Q: The target is a Roadblock/LAMTOR2 domain-containing protein from unclassified Chloroflexota.

Target sequence: MALETTPVSIGITPELGSTEPWGILMEMGRLGGVATLVAFATGDASLYFSTGGGVIGGVTHENVVRAARHFVSTAQGYTDRMETVTTTPLPDPGKVRFYLLMPQGILAAKADEEALGKRRHELSPLFYAGQEVITELRLISEQRSRPN

Starting minibinder: MKKKYIILILDREKSSISVKTASSLEELREALRNLPFKEILNKKVIDKVIDYVEENGLDNSPIEIARYKNGSKLEKIVFLILLQ

A model of the two together, with the target as the first chain:
């Protein structure tokens, strides 16, 4: 089974609680690949591209930490709009998949990126919270990649 | 509070996201050893991960401990997260 169904006690991590997410993935389908945003409740975040490369954040970047924590916290408000899943397919081009990492399993939702971006989807606020994490990661990537 | 290690596996070749847990370094070593990723999580890599965690801890920050590319395609990423 790809998901833990609670062979480990849910109460082992009391700081996060048994109903609080510890992270979220936002995967965005593109022609030729997938972009995957990973954010954790600790404020760490990273952006990966299936074609190679990516941006690793870190808890020393306060804007990334703030955005990542907000993203995870926002996602907790959408658990009733998500389904428990045991498979986690990659999104097709133009599609977005959210995977919310819960102590007891993975919740998922999917949507068209165009609808999310035009604020015509119930998950649009979650999508924009994820976009803010990506924005902050891109800013630190541009600083790191410029020669001094 | 007992330490809890969380292993997050993104296996995009198989389109899966998996989570494993361990409550000690010995359980963590065994969990990593049992993963079907011997090419990227061989004994040498696992020993380095365990030594790192033992010497430094993880401050609840995730550590990317492995990734695998097939050509230019990123197929597997493994994270280790410590929750206290």
């Amino acid at each position: 089974m790809a998901l833990e169904t609670t062979p480990v006690s849910i109460g082992i991590t009391p700081e996060l609680g048994s109903t609080e997410p510890w992270g979220i993935l936002m995967e965005m389908g593109r022609l030729g690949g997938v972009a995957t945003l990973v954010a954790f409740a600790t404020g760490d975040a990273s952006l990966y591209f299936s074609t190679g490369g990516g941006v690793i954040g870190g808890v020393t970047h306060e804007n990334v930490v703030r955005a990542a924590r907000h993203f995870v916290s926002t996602a907790q408000g959408y658990t009733d709009r998500m389904e428990t899943v045991t498979t986690t397919p990659l999104p097709d081009p133009g599609k977005v998949r959210f995977y919310l990492l819960m102590p007891q399993g993975i919740l998922a939702a999917k949507a068209d990126e165009e609808a999310l971006g035009k604020r015509r989807h119930e998950l649009s606020p979650l999508f924009y919270a994820g976009q803010e994490v990506i924005t902050e990661l891109r800013l630190i990537s541009e600083q790191r990649s410029r020669p001094n | 509070m007992k330490k809890k290690y969380i292993i997050l596996i993104l296996d995009r070749e198989k389109s899966s996201i998996s989570v494993k847990t361990a409550s000690s370094l010995e359980e963590l070593r065994e969990a990593l050893r049992n993963l079907p990723f011997k090419e990227i999580l061989n004994k040498k890599v696992i020993d380095k991960v365990i030594d790192y965690v033992e010497e430094n801890g993880l401050d609840n920050s995730p550590i990317e401990i492995a990734r695998y590319k097939n050509g230019s395609k990123l197929e597997k990423i493994v994270f280790l997260i410590l929750l206290q």

A: All structures and binding changes here are computational predictions, not experimental observations.

Q: What does S72N/L74I do to the binder? S72 grazes target T51 and G52, while L74 rests on target Y48 and makes a backbone hydrogen bond with S50.

A: Predicted binding is weaker, so the starting design remains the baseline. No reliable pose emerges, leaving the cause open.

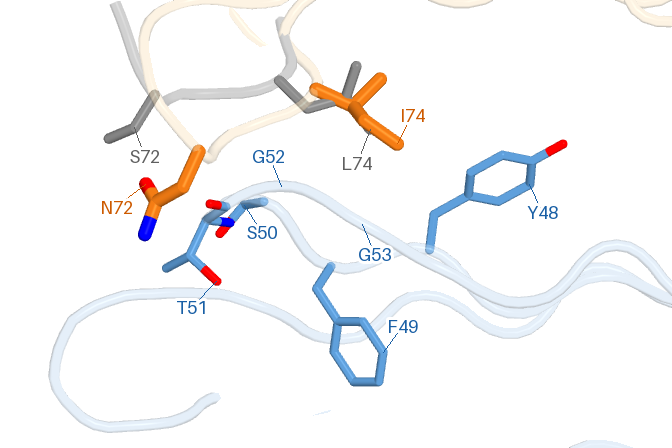
S72N/L74I overlaid on the baseline pose near target Y48 and S50 to G52, with old side chains gray, new ones orange and target residues blue. These views use one predicted model apiece and draw its polar contacts as dashes; only those that persist from model to model count as bonds in the text.

Q: And I6V/S15E/P62A/L74I? I6 lies against target W22, S15 skims T88 to L90, P62 sits on F40 and D44, and L74 on Y48.

A: This variant becomes the baseline, with stronger predicted binding. The pose shifts: V6 keeps target W22, E15 meets L90, I74 moves onto G52, and binder F79 reaches V38. A62 adds a backbone hydrogen bond to target D44, plausibly because alanine has the backbone NH that proline lacks. No single mutation can take the credit.

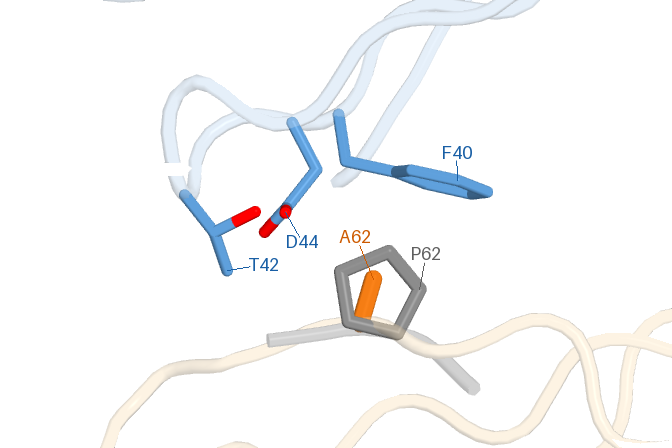
P62A beside target F40, T42 and D44.

Q: What about A62L alone, at that contact with target F40 and D44?

A: Predicted binding is far weaker, with no dependable pose. Leucine is probably too bulky for a spot that accommodates proline and alanine.

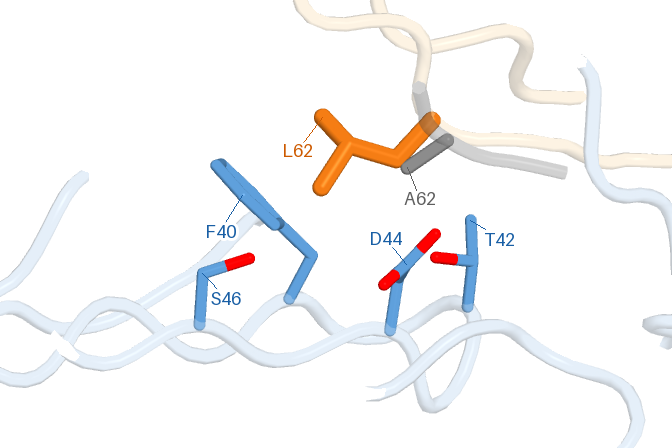
A62L beside target F40, T42, D44 and S46.

Q: How does V6Q/E15V/E27Q/N60D fare? V6 touches target W22, E15 touches L90 and N60 brushes T42. The binder's own E27, in a helix, has no steady partner.

A: It gives much weaker predicted binding and an uncertain pose. Polar glutamine may suit the tryptophan ring poorly, but the other mutations could also be responsible.

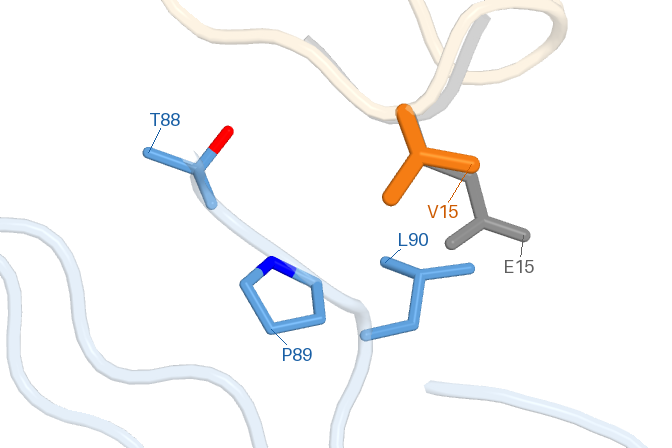
E15V near target T88, P89 and L90.

Q: Next is S16K/A62S/S72N/V78I. A62 contacts target F40 and D44, S16 grazes T88, S72 grazes T51 and G52, and V78 makes no regular contact.

A: Predicted binding is stronger, and all four are carried forward. In a shifted pose, S62 keeps alanine's contacts and adds another hydrogen bond to target D44, while the others remain peripheral. A small hydroxyl suits a neighboring carboxylate, though its contribution is not isolated.

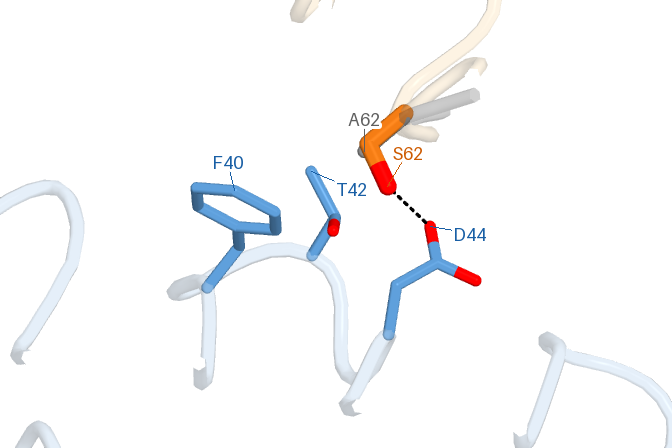
A62S beside target F40, T42 and D44.

Q: What happens with E15F/I17W? E15 now both touches target L90 and hydrogen-bonds to its backbone. I17 nestles among target L25, T88, Y99 and I106, with a backbone bond to T88.

A: Predicted binding becomes far weaker, and the binder cannot be placed reliably. Phenylalanine cannot make glutamate's side-chain hydrogen bond, and tryptophan may overfill the space around isoleucine.

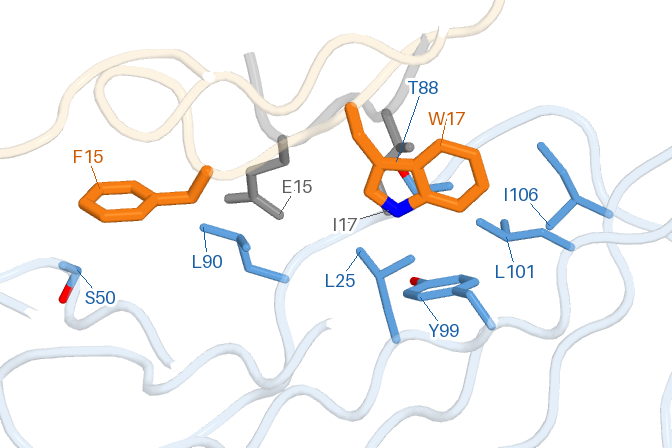
E15F/I17W among target L25, T88, L90, Y99 and I106.

Q: And I81W/L83E? Both old side chains lie on target W22, and I81 also touches F40.

A: The result is much weaker predicted binding. Both replacements keep those partners, and E83 even hydrogen-bonds to target W22. However, the pose moves, costing E15 its bond to target L90 and S62 its backbone bond and packing with D44. Added bulk or charge here may displace the binder elsewhere.

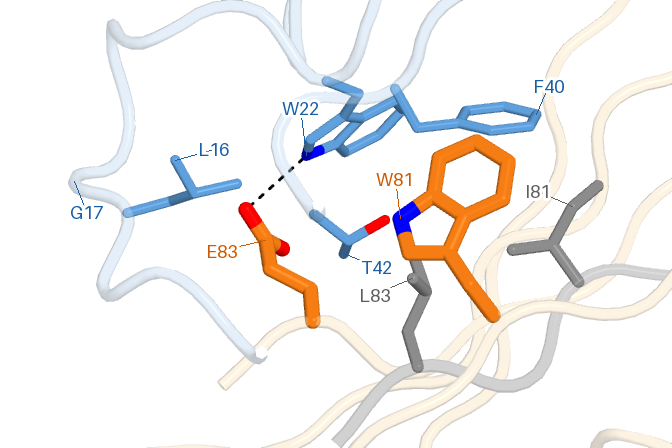
I81W/L83E near target W22 and F40.

Q: What of M1F/R12L/R67K/I81W? R12 forms a salt bridge with target E27 and a hydrogen bond with T36. R67 leans on target Y48, I81 on W22 and F40, and M1 has no steady partner.

A: Predicted binding is far weaker, without a trustworthy pose. Leucine cannot supply arginine's polar interactions, a likely cost, although I81W is also suspect.

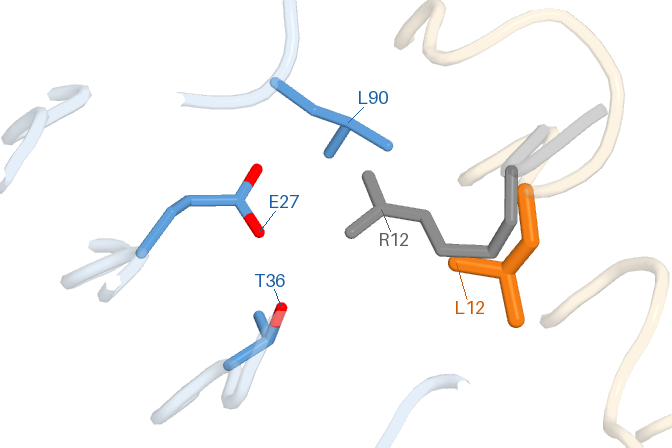
R12L overlaid on the baseline pose near target E27 and T36.

Q: What does L83A do alone, shortening a side chain that rests on target W22?

A: It makes predicted binding weaker, so leucine stays. The pose shifts and A83 has no lasting target contact, suggesting that leucine's reach helps cover the ring.

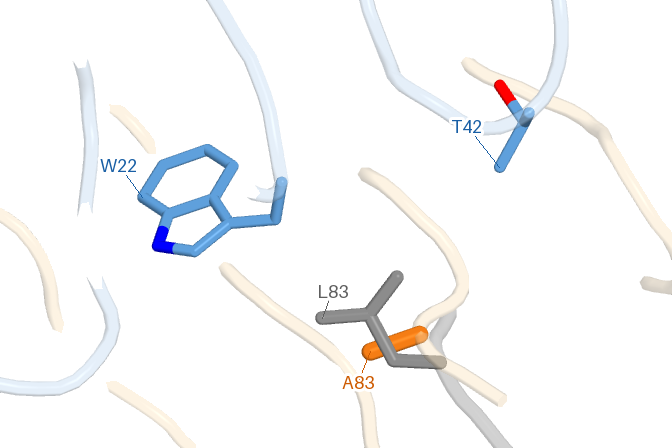
L83A near target W22 and T42.

Q: How about R12K/N60R/K73G/Q84R? R12 pairs with target E27 and T36, N60 skims T42, K73 skims S50, and Q84 has no consistent contact.

A: Far weaker binding is predicted, and the pose is unresolved. Lysine keeps the charge but may miss arginine's hydrogen-bond geometry, while glycine could loosen the binder's fourth strand.

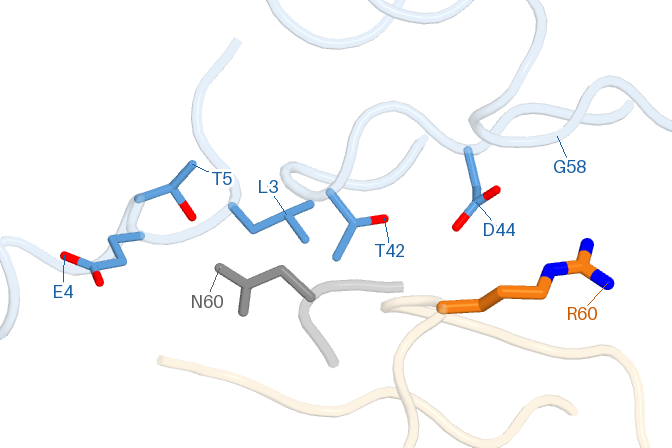
N60R overlaid on the baseline pose near target T42 and D44.

Q: And E15D/I81K/L82E/Q84A? E15 bonds to target L90, I81 covers W22 and F40, L82 brushes T42, and Q84 lacks a steady partner.

A: Predicted binding is much weaker, with no convincing pose. Lysine would bring charge onto an aromatic patch, and aspartate may be too short to reach the target backbone.

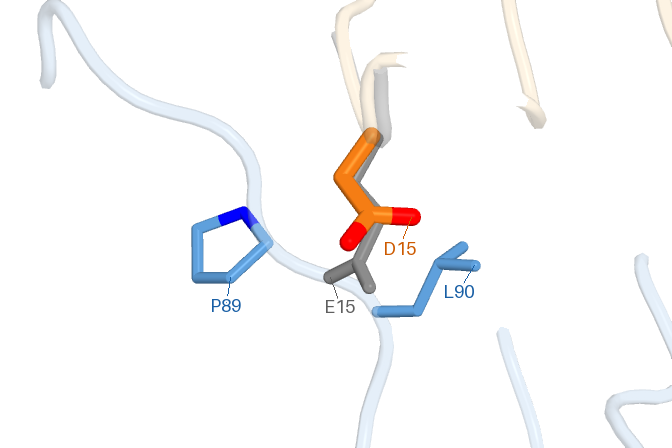
E15D overlaid on the baseline pose near target P89 and L90.

Q: What about D59E, in a binder loop with no steady target contact?

A: Predicted binding is stronger, making this the baseline. The pose shifts, but E59 has no steady partner either, so its contacts do not explain the gain.

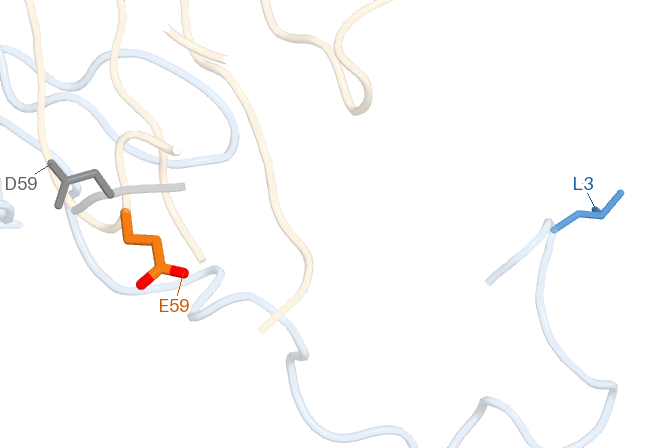
D59E near target L3.

Q: How does L83A fare on this baseline, where L83 still lies on target W22?

A: Here predicted binding is far weaker. A83 and binder T21 touch target W22 in a shifted pose, but L8 loses that ring, E15 loses its bond to L90, and F79 leaves V38. Leucine may help hold the whole interface in position.

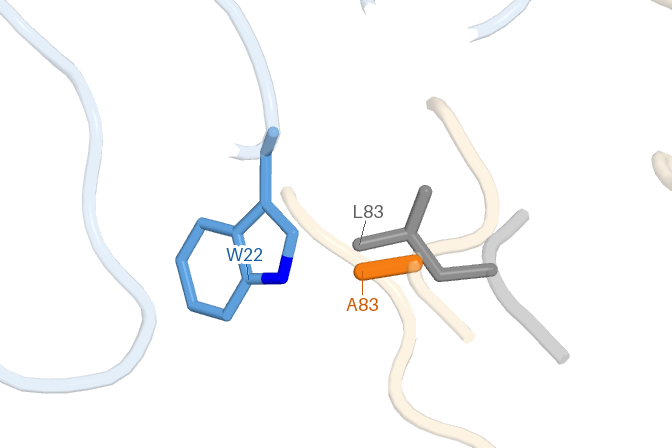
L83A beside target W22.

Q: Next is R12H/I17A/N60R/K73H. R12 engages target E27 and T36, and I17 sits among L25, T88, Y99 and I106. N60 and K73 just graze target T42 and S50, respectively.

A: This variant has much weaker predicted binding and no settled pose. Histidine is shorter than arginine and mostly neutral, and alanine would remove hydrophobic packing. Either could matter.

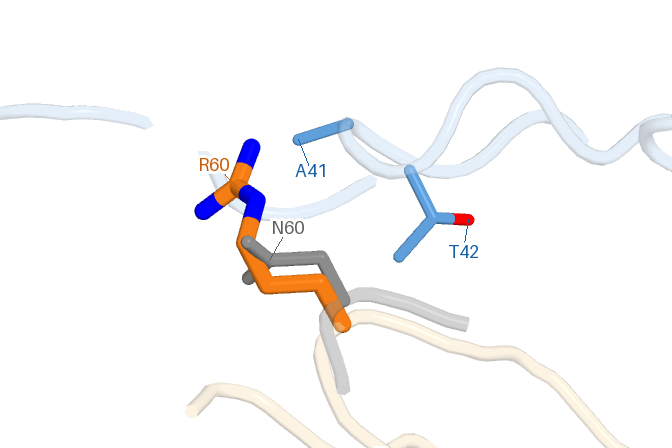
N60R overlaid on the baseline pose near target A41 and T42.

Q: What does S62A/I63R do? S62 touches target F40 and hydrogen-bonds to D44, while I63 has no regular contact.

A: Stronger binding is predicted, and both mutations join the baseline. The pose shifts, with A62 regaining packing and a backbone bond to target D44, and binder I81 regaining W22. R63 has no steady partner. The serine hydroxyl appears dispensable, though the two effects cannot be separated.

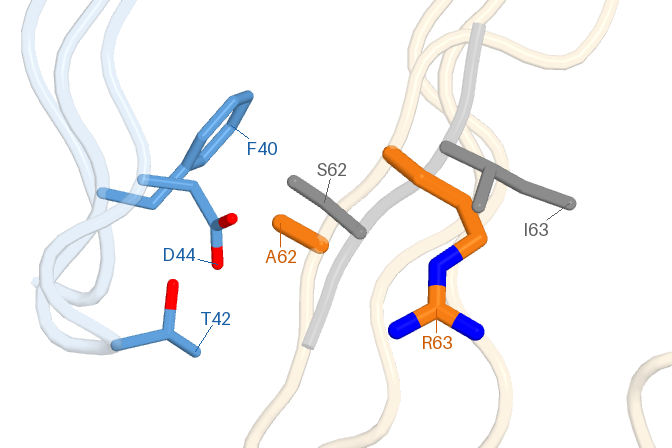
S62A/I63R near target F40, T42 and D44.

Q: And N72D? N72 now shares a backbone hydrogen bond with target G52.

A: Predicted binding is essentially unchanged, so the baseline keeps asparagine. D72 only brushes target S50 to G52, suggesting that the bond contributes little.

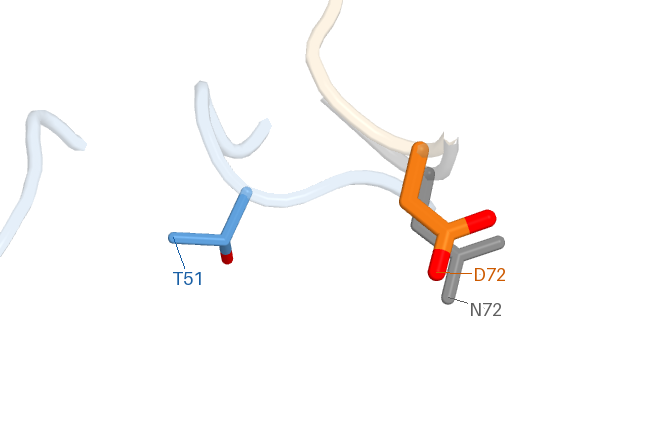
N72D beside target T51.

Q: What about V19Y/N72L/F79M/Q84R? V19 rests on target W22, N72 bonds to G52, F79 spans V38, F40 and Y48, and Q84 has no steady contact.

A: Predicted binding is far weaker. Y19 keeps target W22 and bonds to the G105 backbone, but the pose shifts and binder I81 loses W22. M79 only skims target F40 and Y48, L72 grazes T51, and R84 grazes the target's E15. Losing phenylalanine's broad packing may outweigh the new bond.

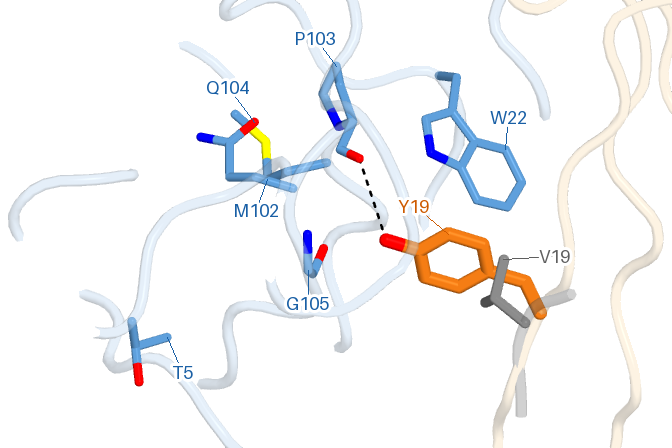
V19Y near target W22 and G105.

Q: Which design is best overall?

A: The baseline reached with S62A/I63R, whose predicted binding is far stronger than the start's. Altogether it carries I6V/S15E/S16K/D59E/P62A/I63R/S72N/L74I/V78I.

Final minibinder: MKKKYVILILDREKEKISVKTASSLEELREALRNLPFKEILNKKVIDKVIDYVEENGLENSAREIARYKNGNKIEKIIFLILLQ

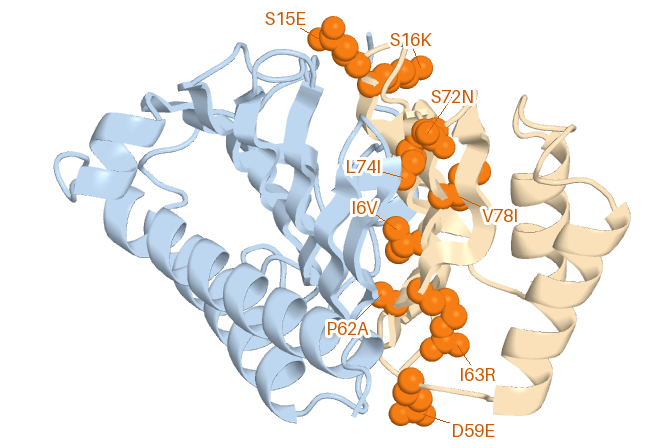
The final complex, with the target pale blue, the binder pale orange and side chains differing from the start as orange spheres.

Q: What does this target want from a binder?

A: The predictions favor hydrophobic strand residues over the target's aromatic surface. Binder V6, L8, V19 and I81 cover target W22, while L8, F79 and I81 meet F40, and I77 and F79 meet Y48. Binder L10 rests on target L25, and I17 on T88, Y99 and I106. Leucine is preferred to alanine at binder position 83, despite having no steady contact in the final pose.

Around this core, the favored design pairs binder R12 with target E27 and T36, E15 with the L90 backbone, and E64 with Y48. Its backbone bonds link binder I17 to target T88 and I74 to S50. Binder position 62 does best with a small residue, alanine or serine, whose backbone can bond to target D44.

The clearest things to avoid are leucine at binder position 62 and alanine at 83. The predictions also disfavor replacing binder R12, resizing I17, or putting bulk or charge at 81, although that evidence comes only from combined mutations.